# Design review: an antibody Fv against the toxin HicA

Target, the bacterial toxin HicA: MSFNPLRQLLLRLGFEERVRGSHHIFRKDCVEELINLQRDGSKAKVYQVRQVRAMIVRYGHNNEG

Starting Fv: VH: EVQLVESGGNLVQPGGSLRLSCEVSGFTFRHYWMSWVRQAPGQGLEWLSIIFPSGLTYYAESVKDRFTISRPDSKNTLYLQMNSLRAEDTGTYFCARAARESPHELDVWGQGTTVTVSS VL: DIQMTQSPSSLSASVGDRVTITCQASQDISDDLNWYQQKPGKAPKLLIYGASNLATGVSSKFSGSGSGTHFTLTISSLQPEDIATYYCQQGSDEPISFGGGTKVEIK

Co-folded model of the target and the binder:
């Protein structure tokens, strides 16, 4: 998955972004863990995509009640 | 003060099982990624597994399908269930906490618990 | 999977010497390289994260440099308390992996 669409997805979901070096750190009050994204060329890393997917499942489930 | 204390290491026969525990204190456990890392006698460090606050897990190929990492939220305890143990699983097992913003930066380590797999 | 090759595997140096340890990744890991110190009989301790940043409470005699595939750890003036094995570790992707270690001793 490309880095920019994933970053934009997190912003649309209401995460706040902070940049530290090559890392983009995303925080949202209702989410227990921080999300760490890093560019790998134009793509995001596999483990980061999986982390975001797991968060969406938890967050979407909690929000759709 | 941040502390990680491993326990459960023992002598076990090949094919046997052990469950290791890592009791944590001094930080909000549910916010942090946690890993297990082992070290065979006289050898280097080998990462084994990580568990995310979300419950997402990853395993090194050498232990995949035999080891299970878990972190029941109510217990401030990280576990490693080790099944089908082999002689090459002998070593010291460390639990480690990742830095708040970086899941692969292991900023706090326990002192380790020793597992011996021998006939 | 990303392989980390660390050199030398061991070294012996005099008190006061400048010591340099190298680590090479099998693919580009950007700045996702950490260094750990493990004293005999103890758990590892994080020294350097993100290639060049000192961990909290770590002496500035330790410094790290590099990016991409080639990294170095430097001890500016070796002392008896620095006797340890030093490990590099890539944090770029899973499975995360360590170098083979460099055992540092005093002559």
């Amino acid at each position: 998955m490309s880095f920019n669409p994933l970053r934009q997805l997190l912003l649309r979901l209401g995460f706040e972004e902070r940049v530290r070096g090559s890392h983009h750190i995303f925080r949202k009050d209702c989410v227990e863990e921080l999300i760490n994204l890093q560019r790998d060329g134009s793509k995001a890393k596999v483990y980061q995509v999986r982390q975001v997917r797991a968060m969406i499942v938890r967050y979407g489930h909690n929000n759709e009640g | 003060e941040v502390q990680l204390v491993e326990s459960g290491g023992n002598l076990v026969q090949p094919g046997g099982s052990l469950r290791l525990s890592c009791e944590v204190s001094g930080f909000t456990f549910r916010h942090y990624w946690m890993s297990w890392v082992r070290q065979a006698p006289g050898q280097g460090l080998e990462w084994l597994s990580i568990i995310f606050p979300s419950g997402l897990t990853y395993y090194a190929e050498s232990v995949k399908d035999r080891f299970t990492i878990s972190r029941p939220d109510s217990k401030n305890t990280l576990y490693l269930q080790m099944n089908s143990l082999r002689a090459e699983d002998t070593g010291t097992y460390f639990c480690a906490r990742a830095a708040r913003e970086s899941p692969h930066e292991l900023d706090v380590w326990g002192q380790g618990t020793t597992v011996t797999v021998s006939s | 999977d990303i392989q980390m090759t660390q050199s030398p595997s061991s070294l012996s140096a005099s008190v006061g010497d400048r010591v340099t340890i190298t680590c090479q990744a099998s693919q580009d890991i950007s700045d996702d390289l950490n260094w750990y110190q493990q004293k005999p009989g103890k758990a590892p301790k994080l020294l350097i994260y993100g290639a060049s940043n000192l961990a909290t409470g770590v002496s500035s005699k330790f410094s790290g440099s590099g990016s991409g595939t080639h990294f170095t750890l430097t001890i500016s003036s070796l002392q008896p308390e620095d006797i340890a094995t030093y490990y590099c570790q890539q944090g770029s992707d899973e499975p995360i992996s360590f170098g083979g270690g460099t055992k540092v001793e005093i002559k």

Binder residues carry the prefix H: for the heavy chain or L: for the light chain, and unprefixed residues belong to HicA. Numbering runs sequentially along each chain and follows no antibody scheme.

The site spans strand, loop and helix. In the starting design, CDR-H3 reaches the strand residues R18, R20, I25 and N36 and the loop residue L34. CDR-H1 and CDR-H2 meet the acidic loop pair E32 and E33, and CDR-H2 also lies against helical Y47, R50 and Q51. The light chain contacts S22, H23, Q38, K45 and Y47.

All structures and outcomes here come from computational prediction of the interface, and none is measured. Each step mutates the baseline, meaning the best design so far, and is compared with it.

## Step 1: H:L56E

Predicted binding under H:L56E is preserved. In CDR-H2, the leucine rests against R50, whereas the glutamate lies against A54 and forms no salt bridge with the nearby arginine. H:P103 also gains contact with N36. The exchange appears to be roughly even, and the baseline keeps leucine.

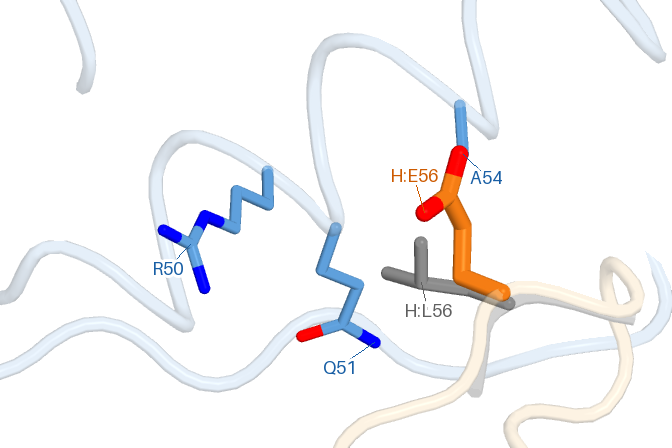
H:L56E near R50, Q51 and A54, with the old side chain in gray, the new one in orange and target residues in blue. The close-ups each come from a single predicted structure, whose polar contacts are dashed; only those that persist from model to model count as bonds in the text.

## Step 2: H:S102G and L:D32G

The H:S102G and L:D32G variant shows no predicted gain or loss, and is not adopted. Position H:102 in CDR-H3 only grazes N36 with either residue. In CDR-L1, glycine gives up the hydrogen bonds that L:D32 makes to H23 and Q38. L:D31 gains a hydrogen bond to the S22 backbone, which may compensate, while L:D93 comes close to the like-charged D40.

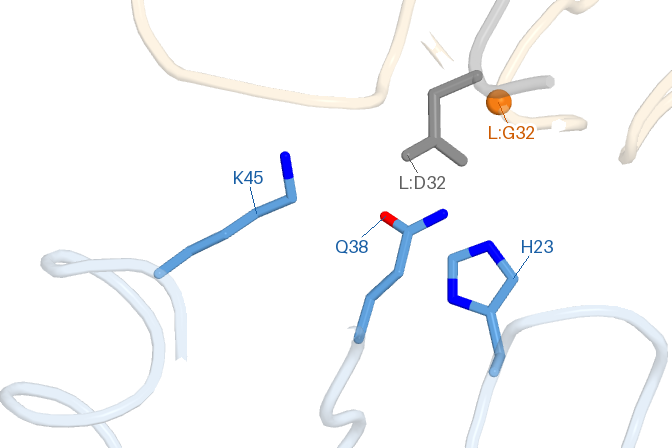
L:D32G with target residues H23, Q38 and K45.

## Step 3: H:H31R and H:R100V

With H:H31R and H:R100V, the Fv is expected to bind about as tightly as the baseline, which stands. Arginine in CDR-H1 lies against E32 as histidine does, without forming a salt bridge. Valine in CDR-H3 keeps the contact with L34, suggesting that a small hydrophobic side chain can stand in for the arginine's aliphatic stem here.

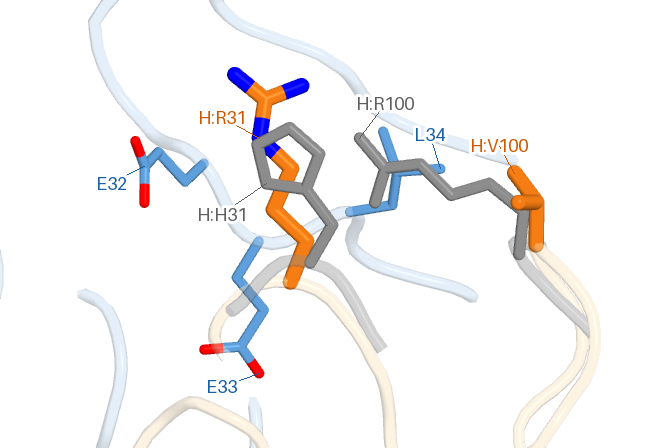
H:R100V and H:H31R with target residues E32, E33 and L34.

## Step 4: L:D93E

Prediction places L:D93E level with the baseline. This CDR-L3 aspartate only brushes Y47, and the longer glutamate finds no stable partner. The charge is unchanged and little contact is at stake, so the neutral result is unsurprising. Aspartate stays.

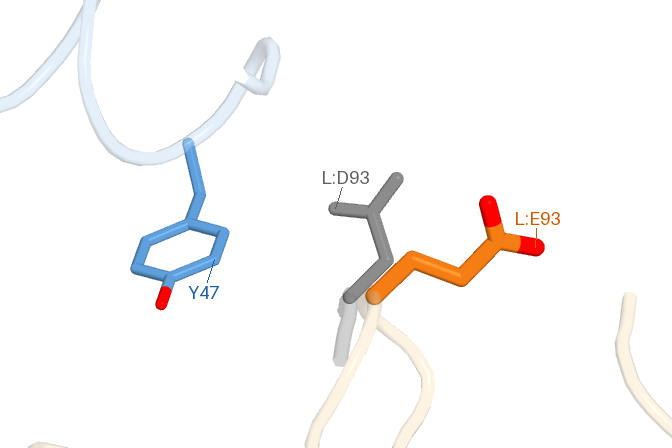
L:D93E beside target residue Y47.

## Step 5: H:F52Y

Modelled binding under H:F52Y is improved, and the mutation enters the baseline. Both rings sit against Q51, and the added hydroxyl shows no hydrogen bond to the target. The differences lie elsewhere: H:S54 gains contact with A54 and H:D73 forms a salt bridge with R58, while L:D31 loses its hydrogen bond to S22. The benefit may come from the heavy chain settling more closely on the helix.

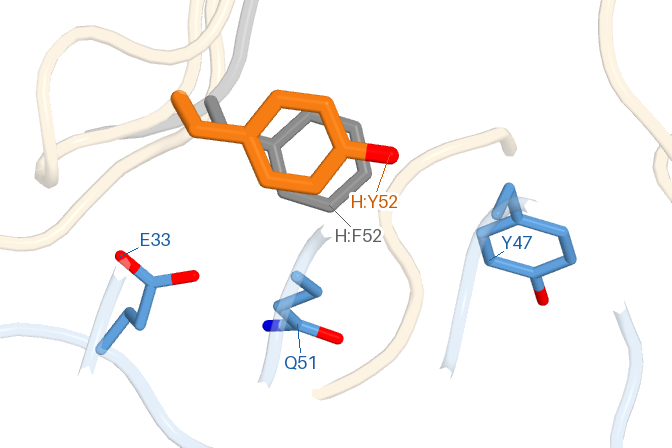
H:F52Y with target residues E33, Y47 and Q51.

## Step 6: H:L56I

The H:L56I variant is predicted to bind worse and is dropped. In this baseline, leucine spans R50 and A54, while isoleucine reaches only A54. Also lost are the H:H31 hydrogen bond to E32, the H:S54 contact with A54 and the H:D73 salt bridge with R58. Branching close to the backbone may disturb how CDR-H2 sits, even with hydrophobicity conserved.

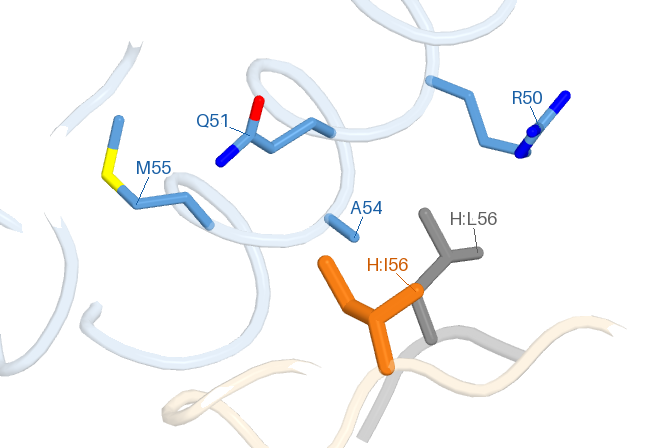
H:L56I with target residues R50, Q51, A54 and M55.

## Step 7: H:L56P

H:L56P gives a looser predicted binder than the baseline, so leucine again stays. Proline keeps A54 but leaves R50. H:S54 gains a hydrogen bond to E33, and L:D32 loses a salt bridge with K45. Glutamate also left R50 in step 1, at no cost on that earlier baseline, so this contact may not be the whole explanation. Proline's constraint on the backbone could contribute.

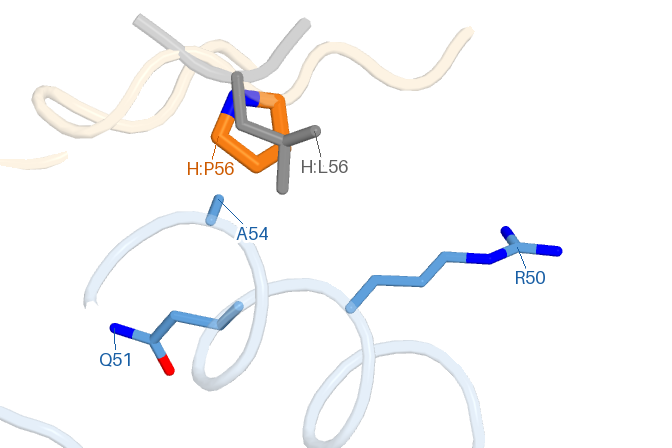
H:L56P with target residues R50, Q51 and A54.

## Step 8: H:Y52K and L:D31L

The computation ranks H:Y52K with L:D31L far below the baseline, and the pair is discarded. Before mutation, the tyrosine lies against Q51 and the aspartate just grazes Q38. Afterwards the complex cannot be placed reliably, so there are no new contacts to read. Lysine brings positive charge toward an arginine-bearing helix, and leucine removes an acid beside a polar patch. Either or both could be responsible.

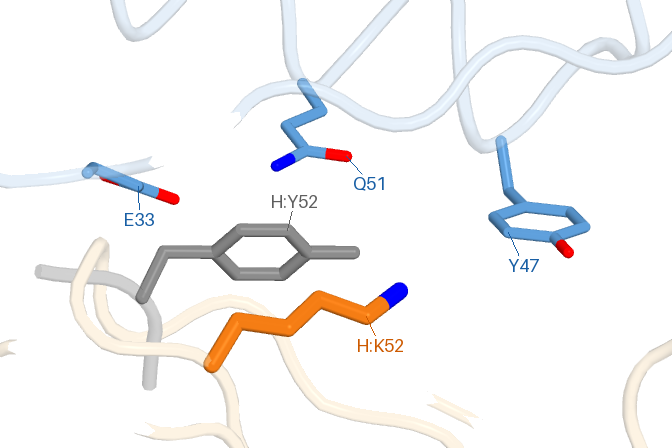
H:Y52K with target residues E33, Y47 and Q51.

## Step 9: H:H31R and H:Y52G

Predicted binding under H:H31R with H:Y52G is improved, and both are carried forward. Arginine replaces the histidine's hydrogen bond to E32 with a salt bridge. Glycine makes no lasting target contact, but H:W33 and H:L56 now both meet Q51, plausibly using the room the ring vacates. H:S54 exchanges its backbone hydrogen bond to E33 for one from its side chain, and H:E101 loses contact with L34.

H:H31R forms no salt bridge in step 3, so its effect seems to depend on its surroundings. Neither mutation is tested alone, and the credit belongs to the pair.

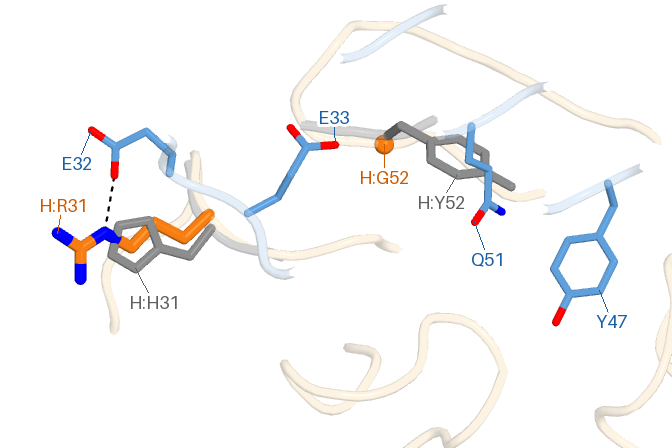
H:H31R and H:Y52G with target residues E32, E33, Y47 and Q51.

## Step 10: L:D32H and L:D93F

The L:D32H and L:D93F variant is predicted to bind far worse and is rejected. In the baseline, L:D32 hydrogen-bonds to H23 and Q38 and pairs with K45, while L:D93 hardly meets Y47. The variant yields no trustworthy binding arrangement. Since glycine at L:32 is tolerated in step 2, losing that aspartate is probably not a sufficient cause. Added bulk, or removing both acids together, may matter more.

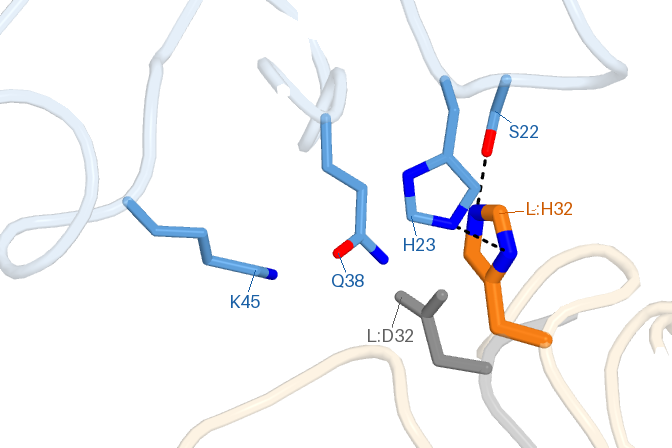
L:D32H with target residues S22, H23, Q38 and K45.

## Step 11: H:R31Y and H:R100S

With H:R31Y and H:R100S, the Fv is expected to bind more loosely than the baseline, and neither is kept. Tyrosine still lies against E32 but cannot form a salt bridge. H:R100 by now donates a hydrogen bond to the E32 backbone, which serine loses along with most of the L34 contact. The hydrogen bonds from H:S54 to E33 and from the H:E101 backbone to N36 also disappear. Together the mutations seem to loosen the hold on the acidic loop.

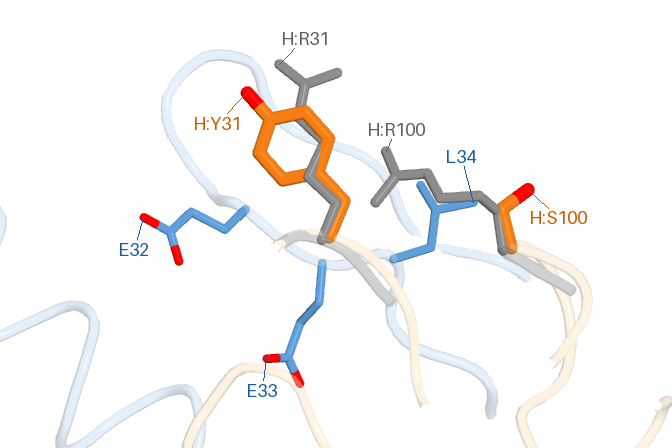
H:R31Y and H:R100S with target residues E32, E33 and L34.

## Step 12: H:R100M and L:Y49Q

Prediction puts H:R100M with L:Y49Q below the baseline, which is retained. Methionine preserves the L34 contact, and H:E101 regains its own, but the hydrogen bond to the E32 backbone goes. In the light-chain framework, tyrosine lies against R20, which glutamine scarcely reaches. Aromatic rings are good partners for arginine, and valine at H:100 is tolerated earlier, so the lost ring may matter. The two effects cannot be separated here.

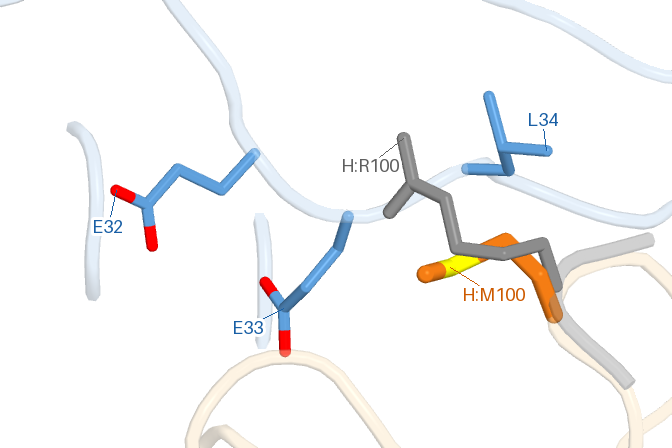
H:R100M with target residues E32, E33 and L34.

## Step 13: H:E101Y

Modelled binding under H:E101Y is severely impaired, and glutamate stays. This CDR-H3 residue forms salt bridges with R18 and R20, lies against I25 and hydrogen-bonds through its backbone to N36. Tyrosine contacts R20, I25 and L34 but keeps none of those polar interactions, and L:D31 loses its hydrogen bond to the S22 backbone. As a single mutation, this is strong evidence that aromatic contact cannot replace charge pairing at this spot.

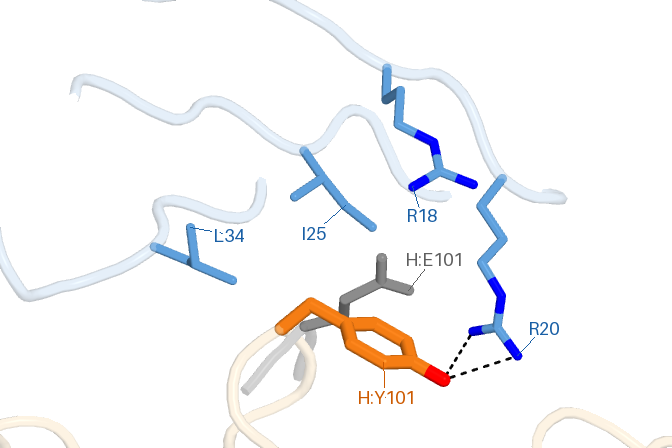
H:E101Y with target residues R18, R20, I25 and L34.

## Step 14: H:Y58T and H:S102D

The H:Y58T and H:S102D variant is predicted to bind better and becomes the baseline. In CDR-H2, the tyrosine by now only grazes R50, as does threonine. Serine and aspartate at H:102 both sit at the fringe of R20, H23 and N36. The visible gain is that H:E101 lies more closely against R20. Extra negative charge near the basic strands may help, but the contacts explain little and neither mutation is isolated.

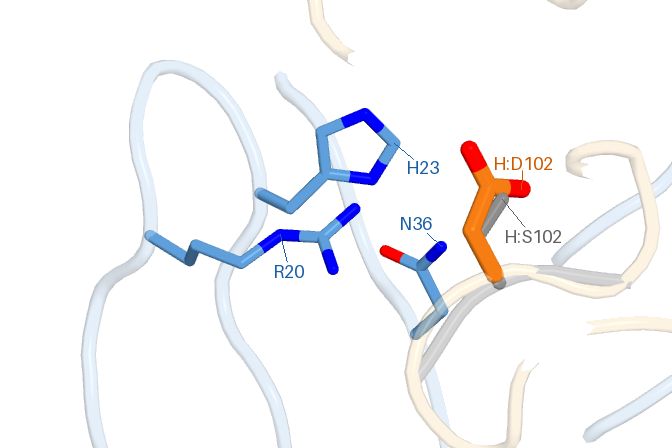
H:S102D with target residues R20, H23 and N36.

## Step 15: L:D93W

L:D93W gives a weaker predicted binder than the baseline and is set aside. Where aspartate only brushes Y47, tryptophan presses against D40, K45 and Y47. However, the H:E101 backbone loses its hydrogen bond to N36. The large ring may shift the Fv enough to disturb CDR-H3, and it also removes an acid near K45. A larger contact surface does not guarantee a better interface.

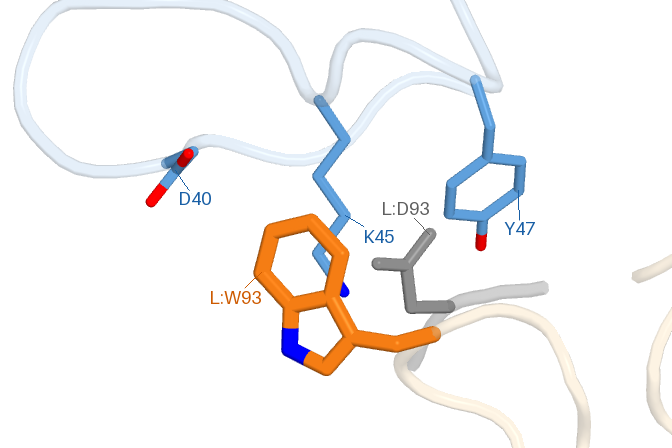
L:D93W with target residues D40, K45 and Y47.

## Step 16: H:R100S and L:G91F

The computation ranks H:R100S with L:G91F far below the baseline, and neither is adopted. The arginine holds the E32 backbone and L34, while the CDR-L3 glycine sits just within reach of Y47. No dependable complex emerges for the variant. H:R100S also appears in step 11 with a milder loss, so crowding by phenylalanine is a plausible added cause, though the baseline and partner mutation differ.

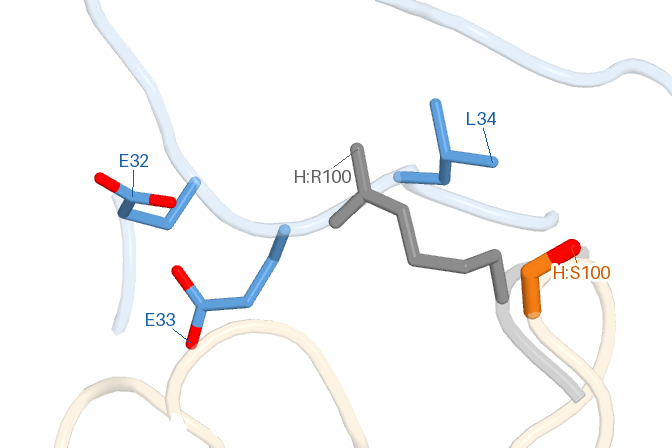
H:R100S with target residues E32, E33 and L34.

## The resulting design

The best design is the one from step 14. It differs from the start by H:H31R, H:F52G (by way of tyrosine), H:Y58T and H:S102D, with the light chain unchanged. Its predicted binding is far better than that of the starting Fv, and its interface is modelled with confidence.

Final Fv: VH: EVQLVESGGNLVQPGGSLRLSCEVSGFTFRRYWMSWVRQAPGQGLEWLSIIGPSGLTTYAESVKDRFTISRPDSKNTLYLQMNSLRAEDTGTYFCARAAREDPHELDVWGQGTTVTVSS VL: DIQMTQSPSSLSASVGDRVTITCQASQDISDDLNWYQQKPGKAPKLLIYGASNLATGVSSKFSGSGSGTHFTLTISSLQPEDIATYYCQQGSDEPISFGGGTKVEIK

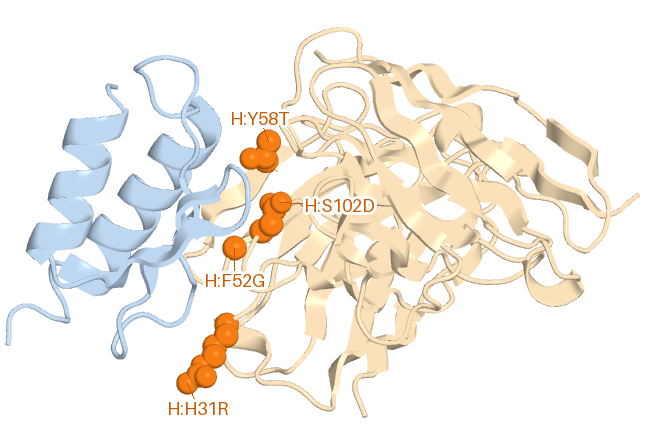
The whole final complex, with HicA in pale blue, the Fv in pale orange and side chains that differ from the start as orange spheres.

## What HicA wants from a binder

The predictions favor matching charge on each side of the site. R18 and R20 call for an acid at H:101, the most clearly supported requirement, with H:E105 and the ring of L:Y49 also engaging R20. The acidic loop suits arginines: H:R30 and H:R31 pair with E32, and H:R100 bonds to its backbone while covering L34. H:S54 supplies a small hydrogen-bonding side chain for E33.

On the helix, the models favor leucine at H:56, spanning R50, Q51 and A54. Glycine at H:52, alongside H:R31, appears to let H:W33 reach Q51, while H:H104 and L:E94 meet Y47. The light chain offers small polar side chains, with L:D31 bonding to S22, L:D32 to H23, Q38 and K45, and L:S92 to K45.

The predictions argue against tyrosine at H:101, isoleucine or proline at H:56, and tryptophan at L:93. On the weaker evidence of paired mutations, they also discourage serine at H:100, lysine at H:52, loss of the L:49 ring, and bulkier side chains at L:31, L:32 and L:91.